# Mutating a minibinder against UPF0250 protein DCR65_05645

The target is UPF0250 protein DCR65_05645 from Gammaproteobacteria.

Target sequence: MRRRHRPVAELPRIEFPCADYPIKVIGHNVEDFRVRVLTIVRVHAPEVTEMSVSVRDSRQGAFSSVRISIVATGEEQLRALHAALLAEPAVKLVL

Starting minibinder sequence: ENIFDKIKKKIKKLLKKLRRLARKNDGDTAEFVEMVIEEFEDDFDELAAAAAKAGGNSDDEERIMEWFESLYAALQAIIDEVEAELKKKKQ

Computed backbone of the complex, before any changes:
Amino acid sequence: MRRRHRPVAELPRIEFPCADYPIKVIGHNVEDFRVRVLTIVRVHAPEVTEMSVSVRDSRQGAFSSVRISIVATGEEQLRALHAALLAEPAVKLVL
Amino acid sequence: ENIFDKIKKKIKKLLKKLRRLARKNDGDTAEFVEMVIEEFEDDFDELAAAAAKAGGNSDDEERIMEWFESLYAALQAIIDEVEAELKKKKQ
């Protein structure tokens, strides 16, 4: 019997540091969703800039996908970032 | 047929299944699944491009294969979750 979990896609055998590591965050399109996501990402990857951030809304506007490029410094950093993002109530999926 | 082609077929099959699930659902579930499809199609296109460039380097091919396997596992998990939610609604 499979355990229920939110999927996390992670690139295997990444050499660190990895410049321009892409993160995709899908969640409910609440007001300031982008700001909530970026705030969390900055805690774990402080070099992130708003210029690397792009947003795509779903067809009816119920969901939003925030794409961010970070400098990934290690597997522990990525694990902590993914966990922090998934702890945000509006977030449904981190890729 | 090589291993990349086999995995590519499996991923396309799962994406087709997700599209069917999106059509069979309504409201927020359908909209979420549609967004997931878009994001995974982008990842798959990037992976396919990387695979085309790998050109027989065994270390690169192993990394690309692991990436394909990761995408497949993620898609299957999403499908399982959506199907489980459908069963709850039908009860």

Every structure and binding outcome here is computed, and none has been measured.

## Round 1: Phe32Leu + Ser70Phe

Against the target, Phe32Leu + Ser70Phe makes for a binder of about the same predicted strength. In the binder's second helix, Phe32 rests against target Ile26, Phe63 and Lys92, and the smaller leucine no longer reaches Ile26. In the third helix, Ser70 only grazes target Glu10, whereas phenylalanine lies along Glu10, Leu11 and Pro12 of that loop. Nearby, binder Trp67 trades target Leu11 for Ile14. The pair brings no net benefit, so the starting design stays.

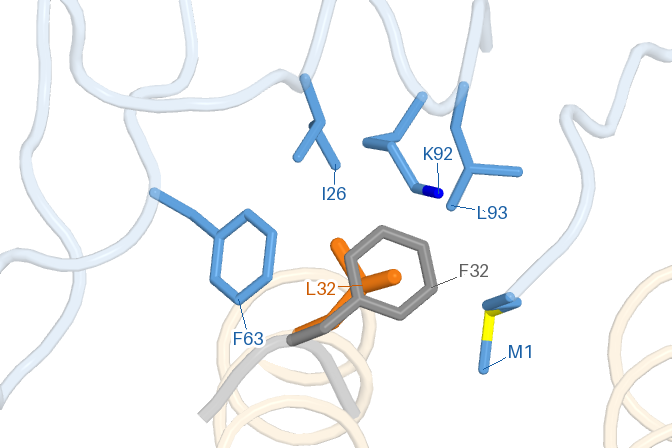
Phe32Leu, with the old side chain in gray, the new one in orange and target residues, including Ile26, Phe63 and Lys92, in blue. These views use one predicted model apiece and draw its polar contacts as dashes; the text counts only contacts that most of the models share.

## Round 2: Asp59Lys

In silico, the Asp59Lys variant's affinity is on par with the best design so far. Asp59, in the binder's third helix, brushes target Arg13, while lysine finds no lasting partner. Elsewhere, binder Arg63 gains a hydrogen bond to the Arg13 backbone, binder Glu81 meets target Arg3, and binder Trp67 loses target Leu11. The tolerated charge reversal suggests that the aspartate contributes little. The mutation is not kept.

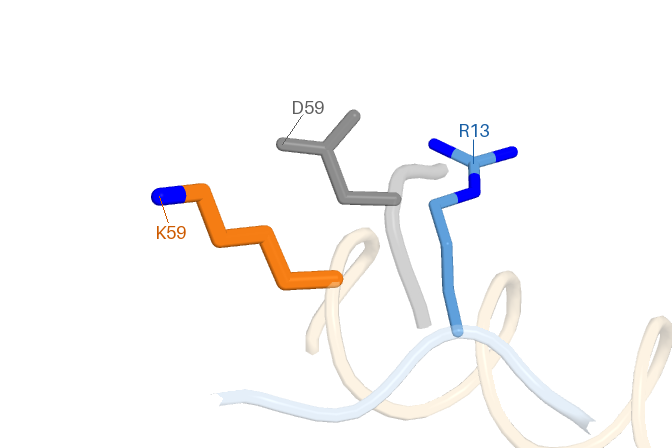
Asp59Lys, shown with target Arg13.

## Round 3: Phe32Leu

Modelling places Phe32Leu alone level with the best design so far. Leucine keeps target Phe63 but gives up Ile26 and Lys92. Binder Glu39 and Ile78 also lose their packing against target Ile26 and Leu93, respectively. Meanwhile, binder Glu46 gains a salt bridge to target Arg67, binder Glu66 reaches target Arg13, and binder Trp67 again moves from target Leu11 to Ile14. These gains may offset the losses, and Phe32 stays.

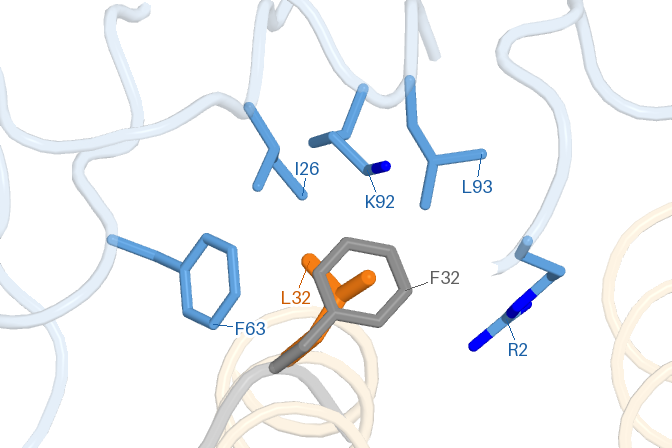
Phe32Leu, shown with target Ile26, Phe63, Lys92 and Leu93.

## Round 4: Gln76Asp

Predicted binding after Gln76Asp is essentially unchanged. Neither side chain at this third-helix position holds a contact with the target, so the added negative charge probably has little to act on. The mutation is dropped.

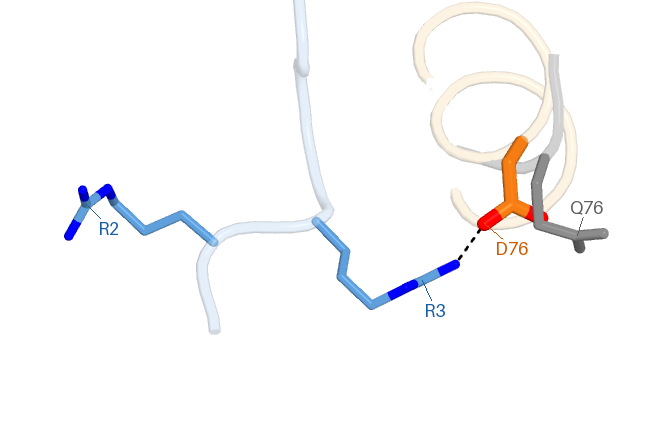
Gln76Asp, shown with target Arg2 and Arg3.

## Round 5: Phe32Tyr

The Phe32Tyr variant is expected to gain affinity for the target. Tyrosine lies against the same target strand residues as phenylalanine: Ile26, Phe63 and Lys92. Unlike leucine, it preserves the aromatic ring, and its hydroxyl might suit a site where hydrophobic side chains border a lysine. The contacts themselves do not explain the gain, however. Phe32Tyr is carried forward.

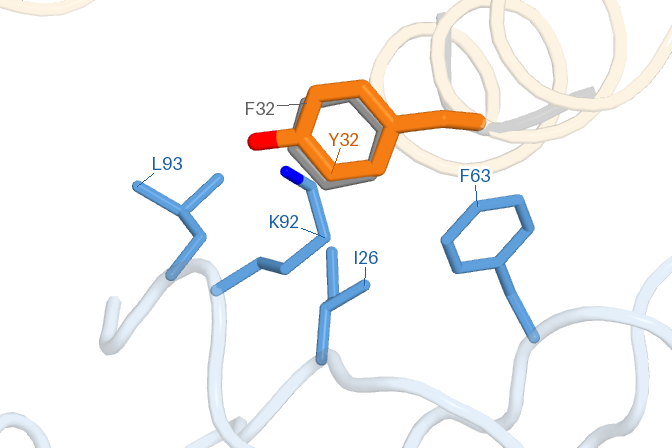
Phe32Tyr, shown with target Ile26, Phe63, Lys92 and Leu93.

## Round 6: Glu62Asn

With Glu62Asn, the model puts the binder roughly on par with the best design so far, which now carries Tyr32. In that design, Glu62 of the third helix only skims target Arg13, and the shorter, neutral asparagine has no persistent contact. So slight an encounter apparently costs little to lose, even between opposite charges. Glu62 stays.

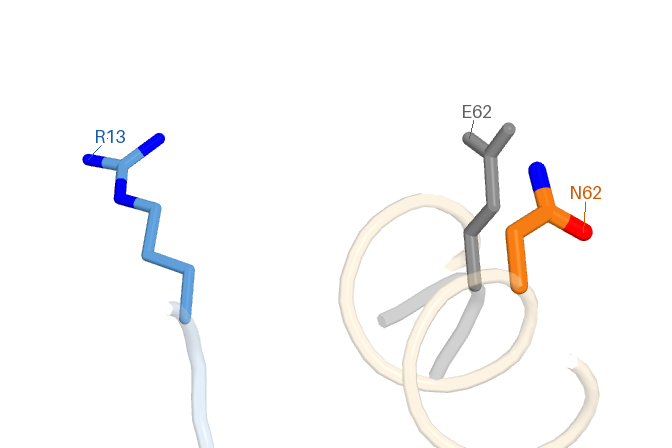
Glu62Asn, shown with target Arg13.

## Round 7: Ala77Lys

Ala77Lys makes for a binder with much the same computed affinity. Ala77, in the third helix, lightly touches target His5, while the longer lysine settles on no target residue. The binder's modelled placement on the target shifts, but without evident benefit, and the mutation is left behind.

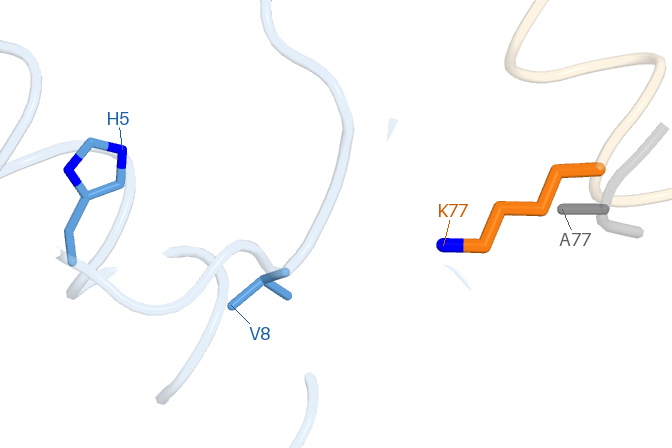
Ala77Lys, shown with target His5 and Val8.

## Round 8: Trp67Arg

In silico, the Trp67Arg variant's affinity is comparable to that of the best design so far. Tryptophan can bury a large surface, yet at this stage binder Trp67 only grazes target Pro12. Arginine makes no stable contact in its place. The ring is probably too loosely engaged here for its loss to matter. Trp67 is retained.

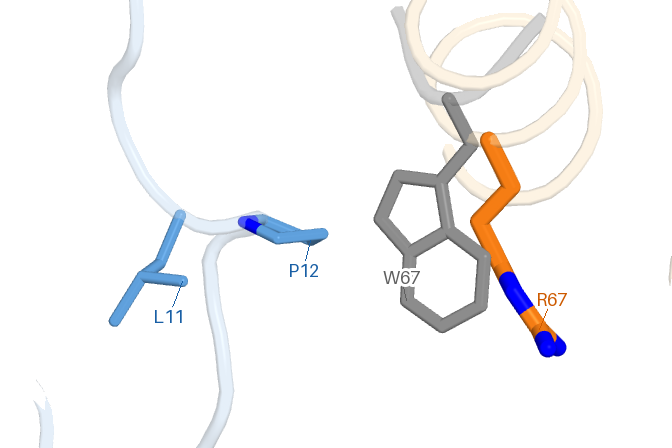
Trp67Arg, shown with target Leu11 and Pro12.

## Round 9: Glu39Gln + Asp43Asn

The prediction places Glu39Gln + Asp43Asn below the best design so far. Both acids project from the binder's second helix toward a basic patch on the target's strands. Glu39 forms salt bridges with target Lys24, Arg56 and Arg67, and Asp43 also pairs with Lys24.

The amides have similar shapes but no charge. Gln39 keeps a hydrogen bond to target Ser65 and packs against Lys24, Ile26 and Leu95, but loses the salt bridges and a backbone hydrogen bond with Lys24. Asn43 holds Lys24 by a hydrogen bond only. In addition, binder Asp42 loses its salt bridges to target Arg56 and Arg67, and binder Met35 parts from Arg56. Disruption of this charged network is the likely cause, though the round cannot separate the two mutations. Neither is kept.

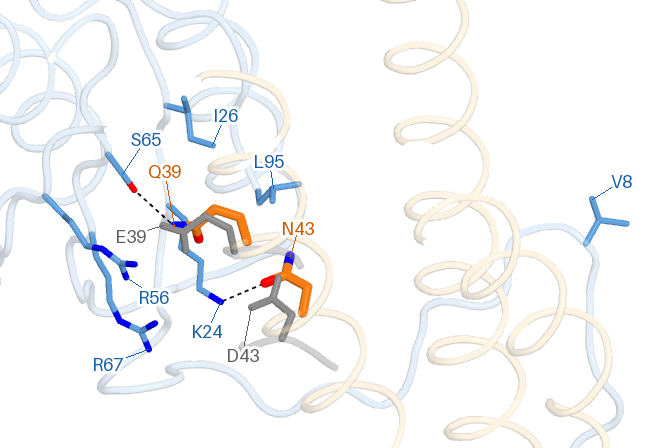
Glu39Gln + Asp43Asn, shown with target residues including Lys24, Arg56, Ser65 and Arg67.

## Round 10: Glu62Leu

After Glu62Leu, modelled binding appears unchanged. Leucine, like the glutamate it replaces, makes only glancing contact with target Arg13. Acidic, neutral polar and hydrophobic side chains have now fared alike at binder position 62, which suggests that it is peripheral. The mutation is set aside.

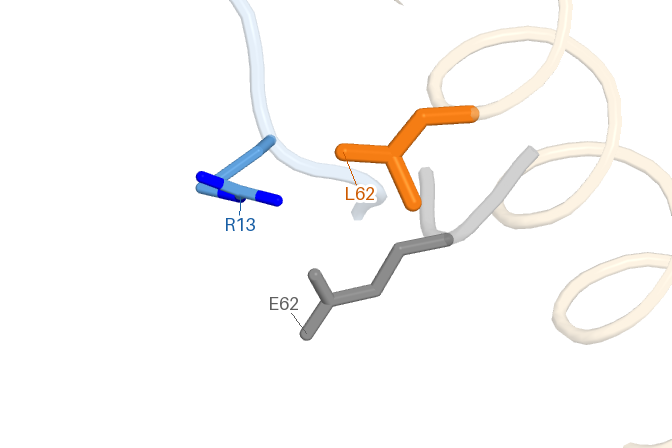
Glu62Leu, shown with target Arg13.

## Round 11: Glu81Gln

The Glu81Gln variant is predicted to keep the affinity of the best design so far. Neither residue, late in the binder's third helix, engages the target consistently. In contrast with round 9, this acid has no salt bridge to the target to lose, which may be why neutralizing it is harmless. Glu81 stays.

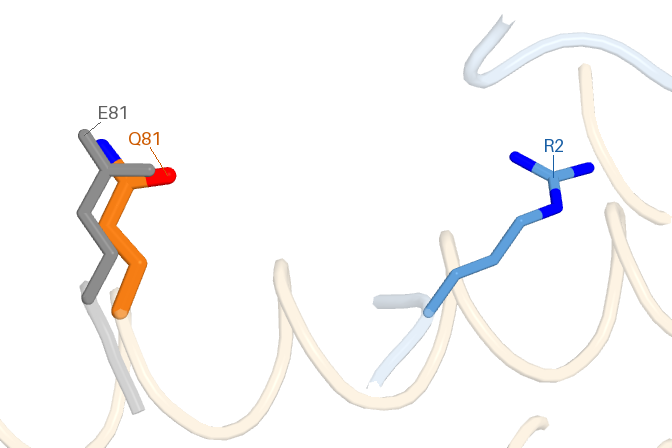
Glu81Gln, shown with target Arg2.

## Round 12: Glu31Phe

Glu31Phe gives what is expected to be a poorer binder than the best design so far. Glu31, in the second helix, nestles against a target loop, hydrogen bonding to Ser58 and to the backbone of Gln60 and Gly61. Phenylalanine leans on target Arg59, Gln60 and Phe63, but its ring cannot replace those bonds. The loop seems to need a hydrogen bond acceptor more than hydrophobic bulk, and Glu31 is retained.

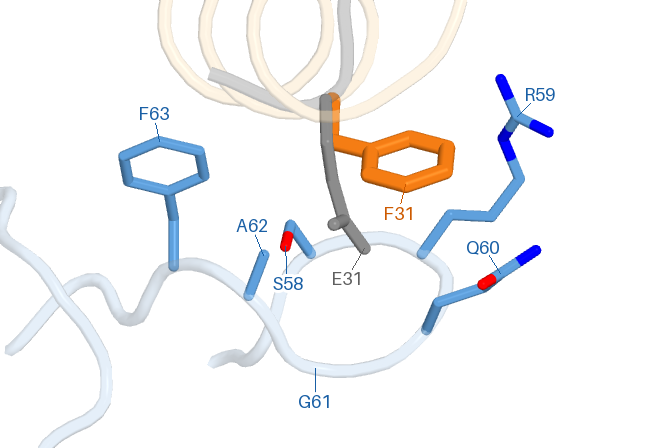
Glu31Phe, shown with target residues Ser58 through Phe63.

## Round 13: Asp28Trp

Against the target, Asp28Trp makes for a weaker binder in the model. Asp28, in the second helix, rests on target Phe63. Tryptophan keeps that contact and extends to target His28 and Lys92, but binder Glu38 loses its salt bridge to target Arg56. The bulky ring may disturb how the helix sits, or the lost negative charge may matter near a basic surface. The mutation is discarded despite its wider reach.

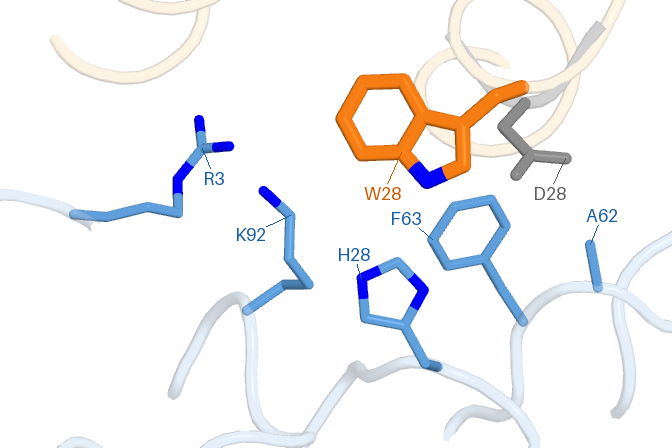
Asp28Trp, shown with target residues including His28, Phe63 and Lys92.

## Round 14: Asp43Arg + Ala74Ser

In silico, the affinity of the Asp43Arg + Ala74Ser variant improves over the best design so far. Binder Asp43 forms a salt bridge with target Lys24, and arginine instead puts a positive charge near that lysine, which is normally unfavorable. In the third helix, Ala74 has no regular contact, while serine just reaches target Leu95.

These local changes do not readily explain the result. The benefit may come from new packing elsewhere, as binder Val36 meets target Leu93 and binder Trp67 meets target Tyr21. Neither mutation is tested alone, so the credit belongs to the pair, and both are carried forward.

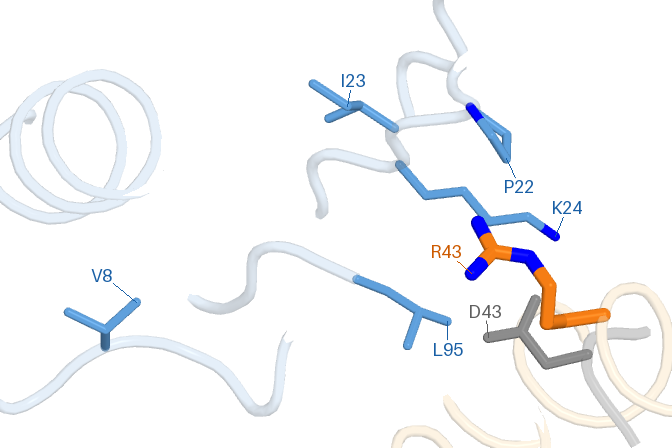
Asp43Arg, shown with target residues including Pro22, Lys24 and Leu95.

## Round 15: Met35Phe

Modelling places Met35Phe above the best design so far. Binder Met35, in the second helix, covers a broad patch formed by target Ile26, Arg56 through Ser58, and Phe63 through Ser65. Phenylalanine touches the same residues, and its flat, rigid ring may fit this mostly strand surface more snugly than flexible methionine does. Binder Arg43 also gains a hydrogen bond to the backbone of target Leu95, while binder Tyr32 loses contact with Ile26. Met35Phe is kept.

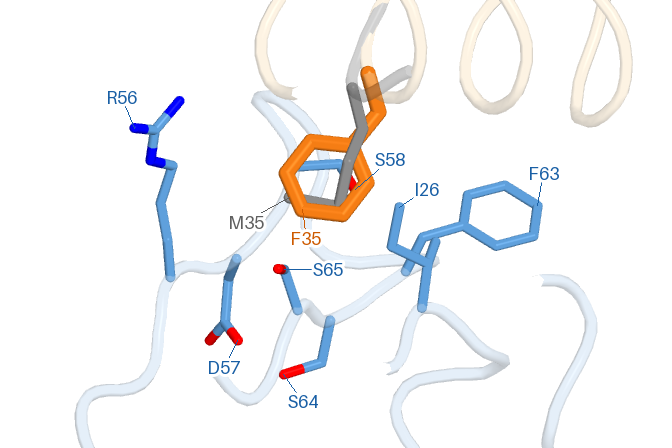
Met35Phe, shown with target Ile26, Arg56 through Ser58, and Phe63 through Ser65.

## Round 16: Glu66Ala

Computed binding after Glu66Ala stays about the same. Glu66, in the third helix, lies against target Arg13 without forming a salt bridge. Alanine preserves that contact and adds target Pro12, while binder Arg43 loses its hydrogen bond to target Leu95. The carboxylate seems dispensable, but removing it brings no advantage, so Glu66 stays.

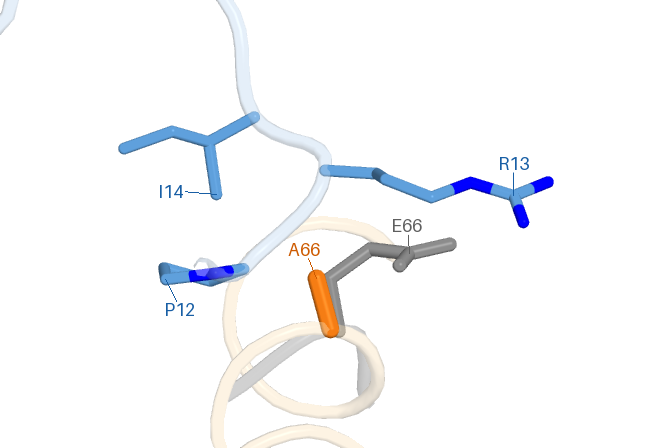
Glu66Ala, shown with target Pro12, Arg13 and Ile14.

## The final design: Phe32Tyr + Met35Phe + Asp43Arg + Ala74Ser

The best design overall is the one from round 15. It is predicted to bind far better than the starting design, and its interface is modelled with confidence.

Final sequence: ENIFDKIKKKIKKLLKKLRRLARKNDGDTAEYVEFVIEEFEDRFDELAAAAAKAGGNSDDEERIMEWFESLYASLQAIIDEVEAELKKKKQ

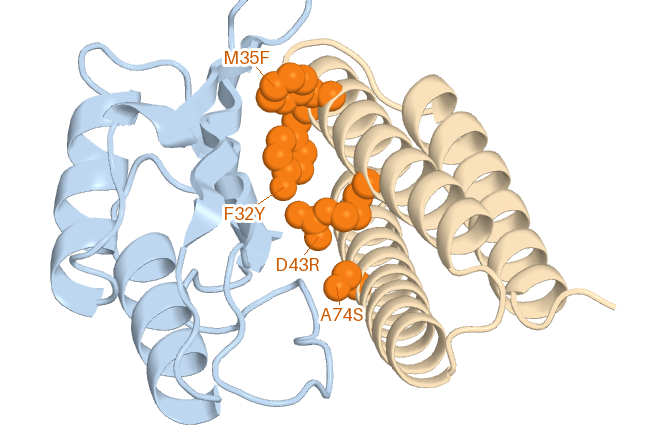
The whole final complex, with the target in pale blue, the binder in pale orange and the side chains that differ from the start as orange spheres.

## What this target wants from a binder

The predictions favor a binder whose second helix lays both aromatic and acidic side chains across the target's strands. Tyrosine is preferred at binder position 32, against target Phe63 and Lys92, and phenylalanine at 35, over the patch around target Ile26 and Phe63. Binder Val36, Phe40 and Ile78 add hydrophobic contact around target Leu93 and Leu95, though none is tested by mutation.

Among the binder's acids, the models favor Glu31 for hydrogen bonding to the target's Ser58 to Ala62 loop, and Glu39, supported by Asp42, facing the basic patch of target Lys24, Arg56 and Arg67. Binder position 43 need not be acidic, since arginine there is favored in combination with Ser74.

The predictions argue against large aromatic replacements at binder positions 28 and 31, and against neutralizing 39 and 43 together. The single mutations tried in the third helix, at 59, 62, 66, 67, 76, 77 and 81, make little difference, so predicted affinity appears to depend mainly on the fit and charge of the second helix.